Designing a nanobody against Immunity protein 26

A tryptophan on a helix is the landmark of this site on Immunity protein 26 from Enterobacterales, where the surrounding loops mix hydrophobic, amide and charged side chains. All structures and binding changes described here are computational predictions, not experimental observations.

Target sequence: MVRKLAERQWVEFKMVNKIVILREDKTQRTWPKKGDVFYFKTNGFKYYFGTVFSNKMSIGPFKNALILCVFDVQHDEISEKIVLDSSSLLLPPIIADNSCWKKGFFHTIHTEEINETMLSKFLFANPINNKVYGLDDTLYEGDVNNMILGERSLCFCDEIIRRVESALND

Starting nanobody: QVQLQESGGGLVQAGGSLRLSCAASGNIRFIIAMGWYRQAPGKEREFVAGINGVGTNYADSVKGRFTISRDNAKNTVYLQMNSLKPEDTAVYYCAAHSAKYNTDYWGQGTQVTVSS

Predicted starting complex, target first:
Amino acid sequence: MVRKLAERQWVEFKMVNKIVILREDKTQRTWPKKGDVFYFKTNGFKYYFGTVFSNKMSIGPFKNALILCVFDVQHDEISEKIVLDSSSLLLPPIIADNSCWKKGFFHTIHTEEINETMLSKFLFANPINNKVYGLDDTLYEGDVNNMILGERSLCFCDEIIRRVESALND
Amino acid sequence: QVQLQESGGGLVQAGGSLRLSCAASGNIRFIIAMGWYRQAPGKEREFVAGINGVGTNYADSVKGRFTISRDNAKNTVYLQMNSLKPEDTAVYYCAAHSAKYNTDYWGQGTQVTVSS
Repeated sequence: MVRKLAERQWVEFKMVNKIVILREDKTQRTWPKKGDVFYFKTNGFKYYFGTVFSNKMSIGPFKNALILCVFDVQHDEISEKIVLDSSSLLLPPIIADNSCWKKGFFHTIHTEEINETMLSKFLFANPINNKVYGLDDTLYEGDVNNMILGERSLCFCDEIIRRVESALND
Repeated sequence: QVQLQESGGGLVQAGGSLRLSCAASGNIRFIIAMGWYRQAPGKEREFVAGINGVGTNYADSVKGRFTISRDNAKNTVYLQMNSLKPEDTAVYYCAAHSAKYNTDYWGQGTQVTVSS
């Protein structure tokens, strides 16, 4: 009897069999800035990190979208300076609003100079017609080899979290 | 792929304290929970304490006496055992749960003996 109860406590405690991003009470309502470094926590033990590469992305009628990247870089503690490069990208760049900050999933640490070489490689493909666009939402007709190709869609928090969680569990 | 290294076991008088450690190494990316089980002679293995990214959990028999904690930098969990009783005598095993493979990893165990 007692042993079965103790085994249930462990089983129930670990029942989530996927890495999920945690929502915390701390929120940020101010719009993220170019160079902001942010973190998020999961149901595991490590912190993950991302960078806001732009807060002036144009996409259709929207002029102030974010370009954010999430990195497959894990640290045991939050630090003021994080060096993140293209080899550690978790998934392609995401065009986003600020809702992950407003809802308490992403938390700004500080602001750093961005990797402009990395930013210069960002392209976004329309998922319907496969036309490719640059940072200013203009048609790109050059070579896409050696570029970093994201999806040309404005993502809100639910979709951002879904994409990041999918990549974390892949 | 995950190795768990336990330490800190030993002999202690009733009412005394011990601190167990378990360091995780290897492919730990998907480890989302760690904890302790124990097994006394002639008994089946039982849950003692667990920790994940959200919080902690304890068996009723140790609540208030044992504390689990984690040093993220060292990928190490600790079990602080206070007010030890002879019935706490057991081999203590570290366990870790992998999200991706839905499986548990186990250490080799460390003996804790509480004399009256």

Numbering runs sequentially along each chain, not by an antibody scheme. Initially that tryptophan, target Trp10, meets the nanobody's framework. CDR1 reaches target Ile19 and Asp72, CDR2 covers target Phe13 and Phe45, and CDR3 lies along target Lys14, Asn17 and Lys18. Each trial modifies the current lead, beginning with this design.

The first trial combines M34L, I51L and H97Q. Binder Met34 in CDR1 and Ile51 in CDR2 rest against target Phe45, while His97 in CDR3 touches target Lys14 and hydrogen-bonds to Asn17. The result is a predicted loss. The variant has no reliable placement, so its contacts are unknown, though leucines may fit differently around the phenylalanine despite being hydrophobic.

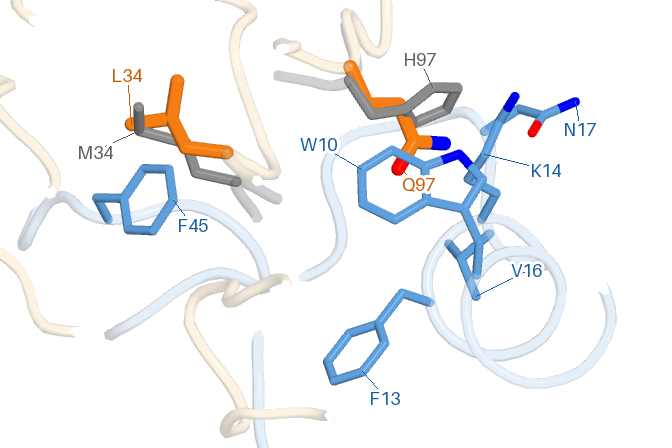
H97Q and M34L near target Lys14, Asn17 and Phe45, with old side chains gray, new ones orange and target residues blue. Here and below, any dashes link polar atoms that lie close in one sampled model; the text goes by what most predictions agree on, which may be fewer bonds.

Next come N52D and D104I. Binder Asn52 in CDR2 lies against target Phe13 and hydrogen-bonds to its backbone, and Asp104 in CDR3 forms a salt bridge with target Lys14. Predicted affinity is lower, and the pose is uncertain. Either replacement could be responsible, since an aspartate side chain normally cannot donate a hydrogen bond and isoleucine cannot pair with a charge.

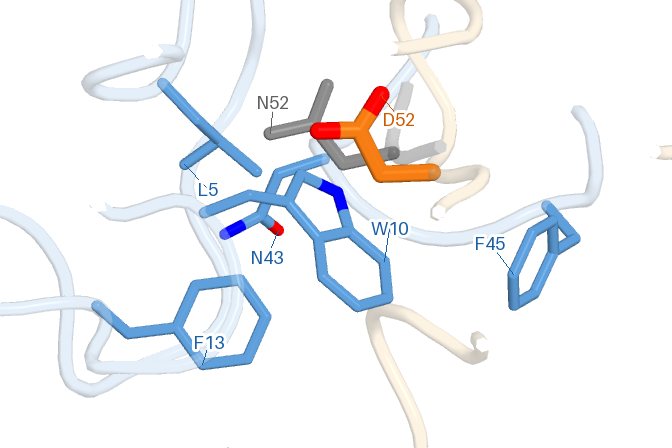
N52D with target Trp10, Phe13, Asn43 and Phe45.

The third trial makes F30G and H97L. Phe30 in CDR1 leans on target Ile19, and binder His97 meets target Lys14 and Asn17. This pair is expected to hurt. No dependable complex emerges, but the loss of both rings, with added flexibility from glycine, plausibly loosens the fit.

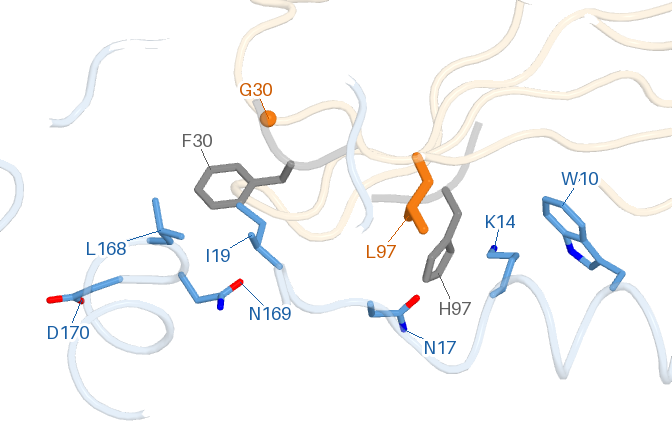
H97L and F30G with target Lys14, Asn17 and Ile19.

I32V, G50S and T56V follow. Ile32 in CDR1 sits against target Asn43 and Gly44; in CDR2, Gly50 grazes target Trp10 and Phe13, and Thr56 grazes Phe13. Together they give a predicted loss. Val32 keeps its neighbors and adds target Val16, Ser50 stays marginal, and Val56 has no lasting contact. Binder Asp104 gains packing with target Lys14, while binder Asn52 loses its backbone hydrogen bond. These mixed changes identify no clear cause.

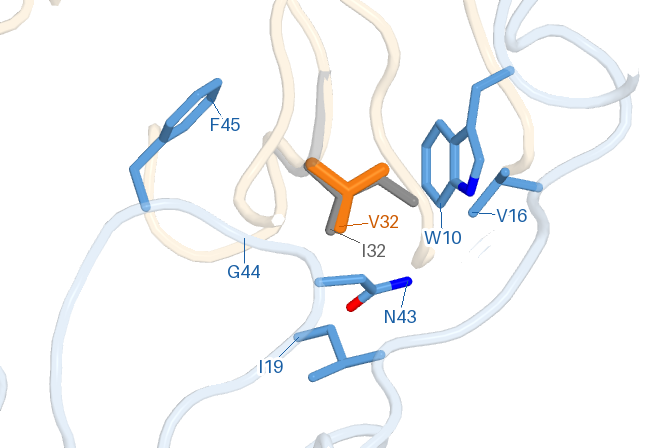
I32V with target Val16, Asn43 and Gly44.

The fifth trial pairs I51T with N52D, at adjacent CDR2 positions that contact target Phe45 and Phe13, respectively. Predicted affinity is much lower, and the binding geometry is unresolved. My inference is that a hydroxyl and a carboxylate are costly to strip of water beside these aromatic rings.

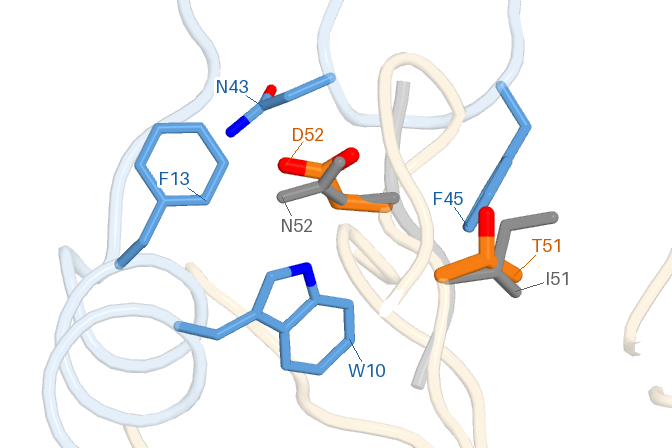
N52D and I51T with target Phe13, Asn43 and Phe45.

F30G now appears with D104L, changing the binder's ring at target Ile19 and its acid at target Lys14. The combination is expected to hurt, and it cannot be placed with confidence. Lost packing, a lost salt bridge or both could account for that.

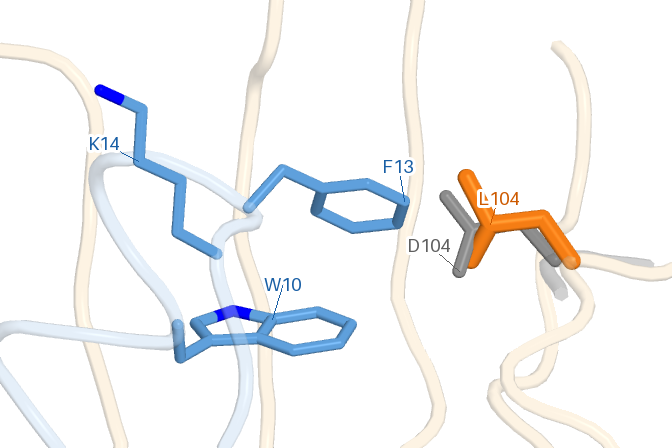
D104L with target Trp10, Phe13 and Lys14.

The seventh trial brings I32L and Y58W. Binder Ile32 contacts target Asn43 and Gly44, and Tyr58 in CDR2 just brushes target Gln9. The outcome is a predicted loss. Leu32 retains only Asn43, and Trp58 hydrogen-bonds to Gln9 through its own backbone. Elsewhere, framework Glu44 loses its salt bridge to target Arg3, and binder Ala99 comes off target Lys18. These losses may outweigh the new bond.

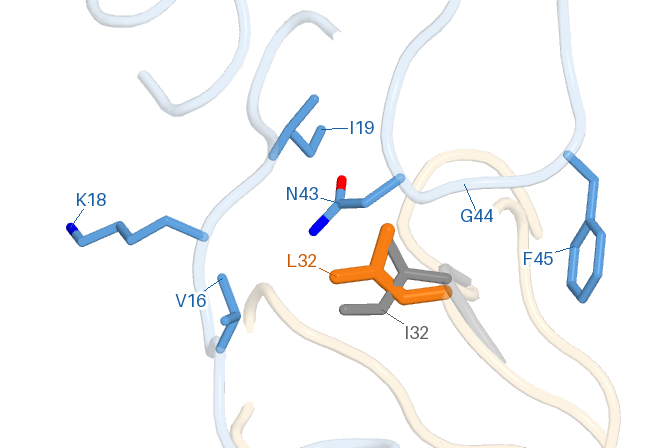
I32L with target Lys18, Asn43 and Gly44.

R29K, G55P and A59G come next. Arg29 in CDR1 forms a salt bridge with target Asp72 and hydrogen-bonds to the backbone of target Leu168. In CDR2, Gly55 and Ala59 lightly touch target Phe13 and Gln9, respectively. The predicted loss is large, with no trustworthy pose. Lysine keeps the charge but lacks arginine's reach and bonding geometry, and the proline and glycine could also disturb CDR2.

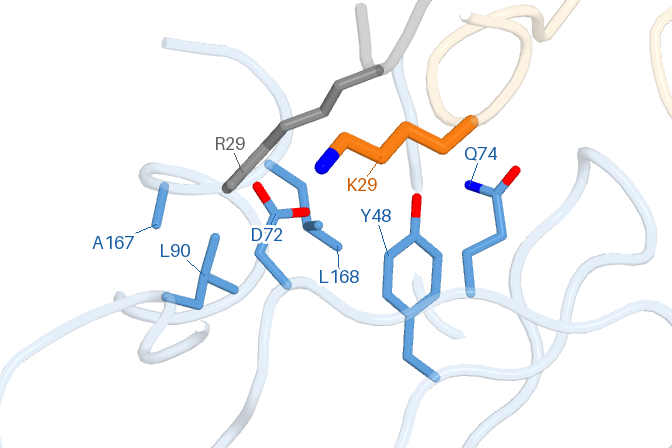
R29K with target Asp72, Gln74 and Leu168.

The ninth trial carries I31W, N52V and N102L. Ile31 in CDR1 skims target Gly44 and Phe45, binder Asn52 engages target Phe13, and Asn102 in CDR3 touches and hydrogen-bonds to target Asn17. These are expected to hurt badly. The arrangement is uncertain, but removing both amides while adding a bulky indole may spoil polar pairing and shape together.

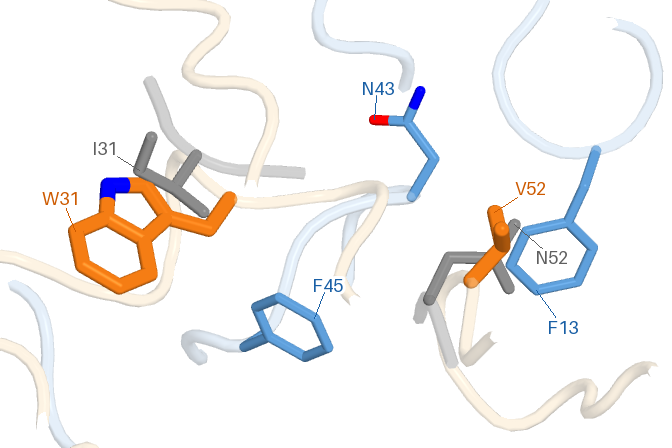
N52V and I31W, laid onto the earlier design's pose, with target Phe13, Asn43 and Phe45.

With I28L, R29Y and T56S, the binder changes a CDR1 isoleucine without steady contact, the arginine paired with target Asp72, and a threonine at the edge of target Phe13. Predicted affinity is far lower, and no convincing complex forms. Losing the positive charge opposite Asp72 is the likeliest explanation, although it is not isolated.

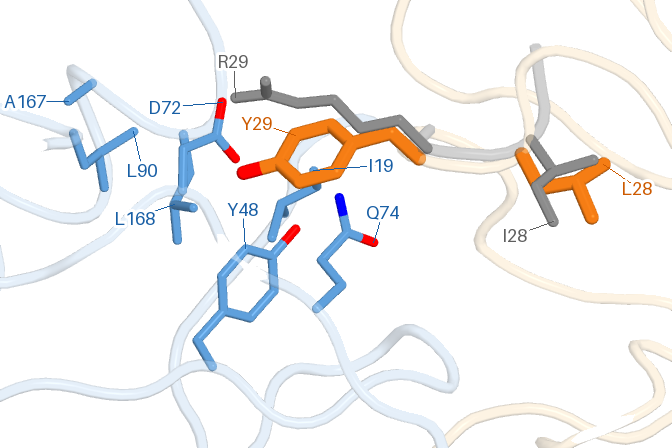
R29Y and I28L, superimposed on the earlier design's pose, with target Asp72, Gln74 and Leu168.

The eleventh trial, G50V with G55D, replaces CDR2 glycines that both graze target Phe13, the first also approaching Trp10. It yields a predicted loss and an ill-defined pose. There may be little room for these side chains, or the loop may depend on glycine's backbone freedom.

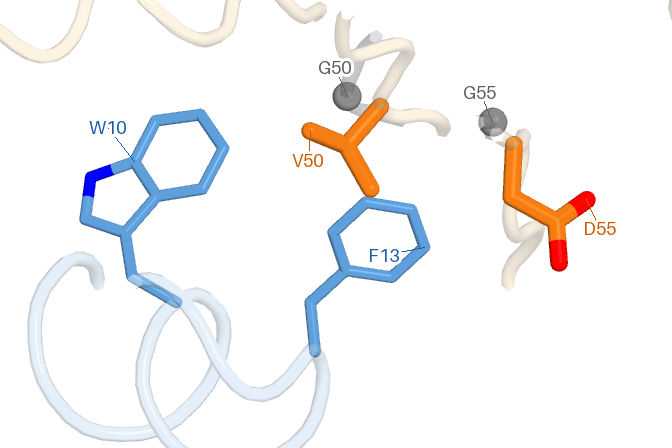
G50V and G55D with target Trp10 and Phe13.

N52K and T56V alter the binder's close contact with target Phe13 at position 52 and its faint one at position 56. A large loss is predicted. Without a reliable structure I can only infer the cause, but acidic, hydrophobic and basic replacements of Asn52 have all accompanied losses, suggesting that a small neutral amide suits this spot.

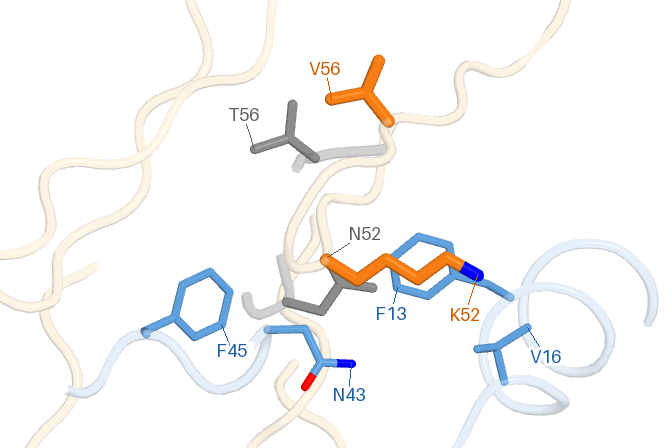
N52K and T56V with target Phe13, Val16, Asn43 and Phe45.

The thirteenth trial makes F30Y, H97Y and A99S. Binder Phe30 contacts target Ile19, His97 contacts target Lys14 and Asn17, and Ala99 in CDR3 contacts target Lys18. Predicted affinity is essentially unchanged, so the current lead stays. Tyr30 and Tyr97 preserve the packing, though the hydrogen bond to Asn17 goes, and Ser99 only brushes target Asn17 through Ile19. Keeping the rings may matter more than keeping that bond.

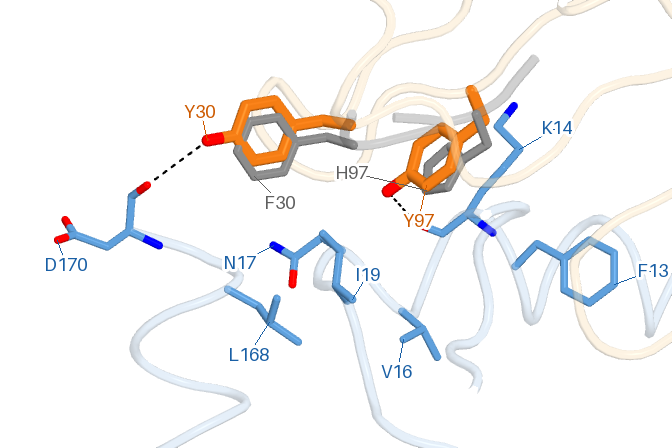
H97Y and F30Y with target Lys14, Asn17 and Ile19.

A99S is then paired with D104I, at the CDR3 positions facing target Lys18 and Lys14, respectively. This is expected to hurt considerably, and the placement is unreliable. Since Ser99 has appeared in a neutral combination, suspicion falls on removing Asp104, although neither replacement is tested alone.

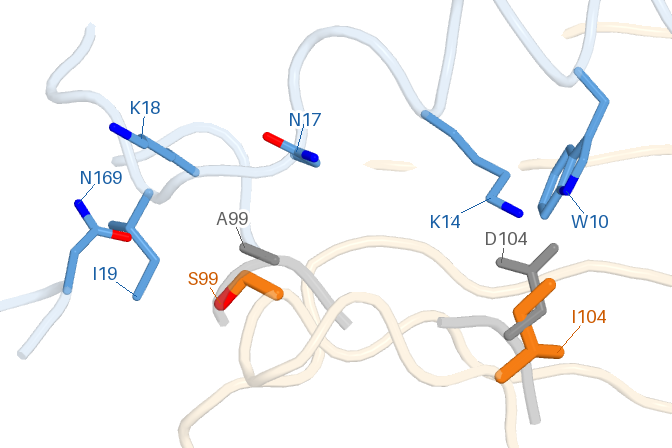
A99S and D104I with target Lys14, Asn17 and Lys18.

The fifteenth trial combines R29F, F30Y and G50R. Binder Arg29 pairs with target Asp72, Phe30 rests on target Ile19, and Gly50 lies near target Trp10 and Phe13. Predicted affinity drops steeply, leaving no credible pose. Phenylalanine cannot maintain the salt bridge, and an arginine at position 50 may crowd the target's rings.

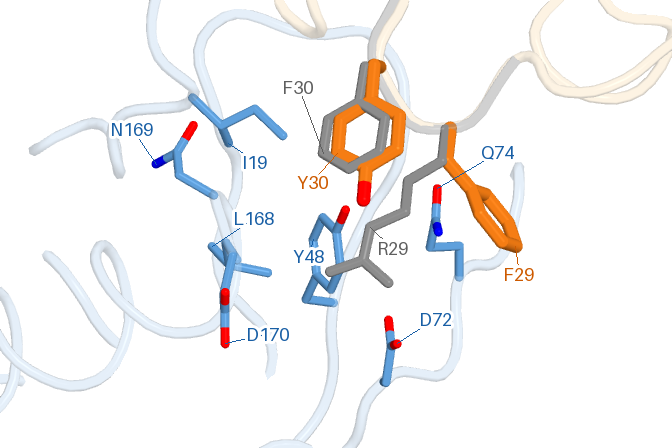
F30Y and R29F, laid onto the earlier design's pose, with target Ile19, Asp72 and Leu168.

Next are F30Y, A33Y and Y101G. Binder Phe30 touches target Ile19, Ala33 in CDR1 scarcely reaches target Trp10 and Phe45, and Tyr101 in CDR3 has no stable partner. The result is a predicted gain, and all three replacements enter the current lead. Tyr33 lies against target Phe13, Tyr30 lightly touches target Ile19, Asp72 and Leu168, and Gly101 remains unengaged. Binder Arg29 adds hydrogen bonds with target Asp72 and Gln74, and binder Ile32 reaches target Lys18. Meanwhile, binder Phe47 and His97 lose their packing with target Trp10 and Lys14, respectively, and binder Asn52 loses its bond to Phe13, so that bond appears dispensable. Filling space at position 33 may reseat CDR1, but the credit belongs to the whole set.

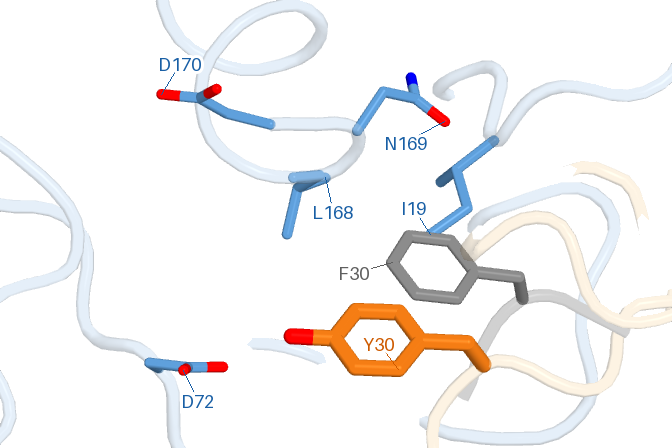
F30Y with target Ile19, Asp72 and Leu168.

The seventeenth trial applies Y33W and N57Y. In the current lead, binder Tyr33 contacts target Phe13, and Asn57 in CDR2 contacts target Trp10. Predicted affinity is higher, and both replacements are carried forward. Trp33 and Tyr57 each settle against Trp10, and Trp33 also hydrogen-bonds to target Asn17. The broad rings probably cover the target's tryptophan more fully, with the new indole supplying a hydrogen-bond donor as well.

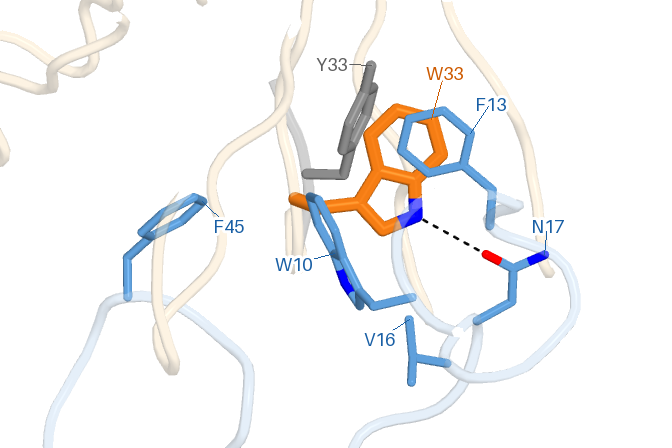
Y33W with target Trp10, Phe13 and Asn17.

V54Y and Y57V then change CDR2, where Val54 nestles against target Leu22 and Asn43 and Tyr57 against target Trp10. The pair is expected to hurt and is not kept. Tyr54 retains the same partners, Val57 touches target Gln9 and Trp10, and binder Ile32 and Asn102 gain packing with target Asn43 and Asn17, respectively. The contacts do not explain the loss, though valine may cover Trp10 less well, or tyrosine may be too bulky at position 54.

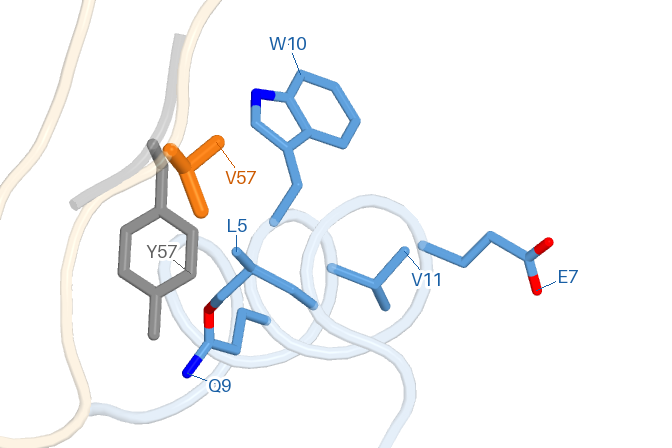
Y57V with target Gln9 and Trp10.

The best design overall comes from the seventeenth trial and differs from the start by F30Y, A33W, N57Y and Y101G. Its predicted gain over the start is large, although confidence in the modelled interface is only moderate.

Final nanobody: QVQLQESGGGLVQAGGSLRLSCAASGNIRYIIWMGWYRQAPGKEREFVAGINGVGTYYADSVKGRFTISRDNAKNTVYLQMNSLKPEDTAVYYCAAHSAKGNTDYWGQGTQVTVSS

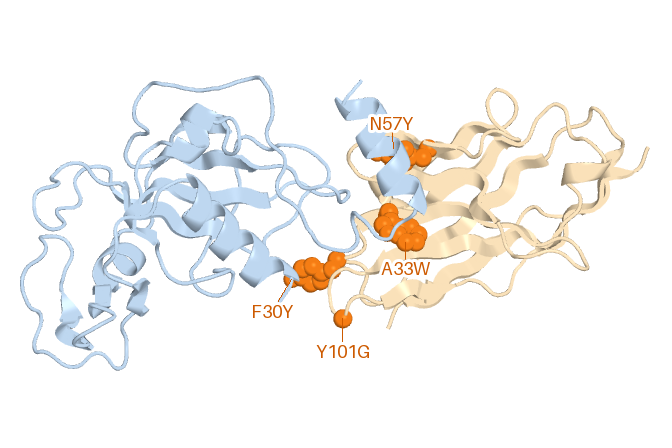
The whole final complex, with the target pale blue, the binder pale orange and side chains that differ from the start as orange spheres.

The predictions favor a binder that surrounds target Trp10 with aromatic surface, here tryptophan at position 33 and tyrosine at 57, beside a compact, neutral asparagine at 52. Opposite target Asp72 they favor arginine at 29, with Tyr30 adding a hydrogen bond. Branched hydrophobic residues provide further packing: binder Ile32 against target Asn17 through Ile19 and Gly44, Ile51 against target Phe45, and Val54 against target Leu22 and Asn43. Binder Gly53 bonds backbone to backbone with target Asn43 and Gly44, and a ring seems preferred at 97, where histidine engages target Asn17.

The combinations to avoid, by these predictions, replace binder Arg29 or Asn52, strip the ring from position 30, or add side chains at Gly50 and Gly55. Removing binder Asp104 also accompanies predicted losses, although its salt bridge is not among the final contacts. Because every trial changes several residues, these preferences are best supported as a set.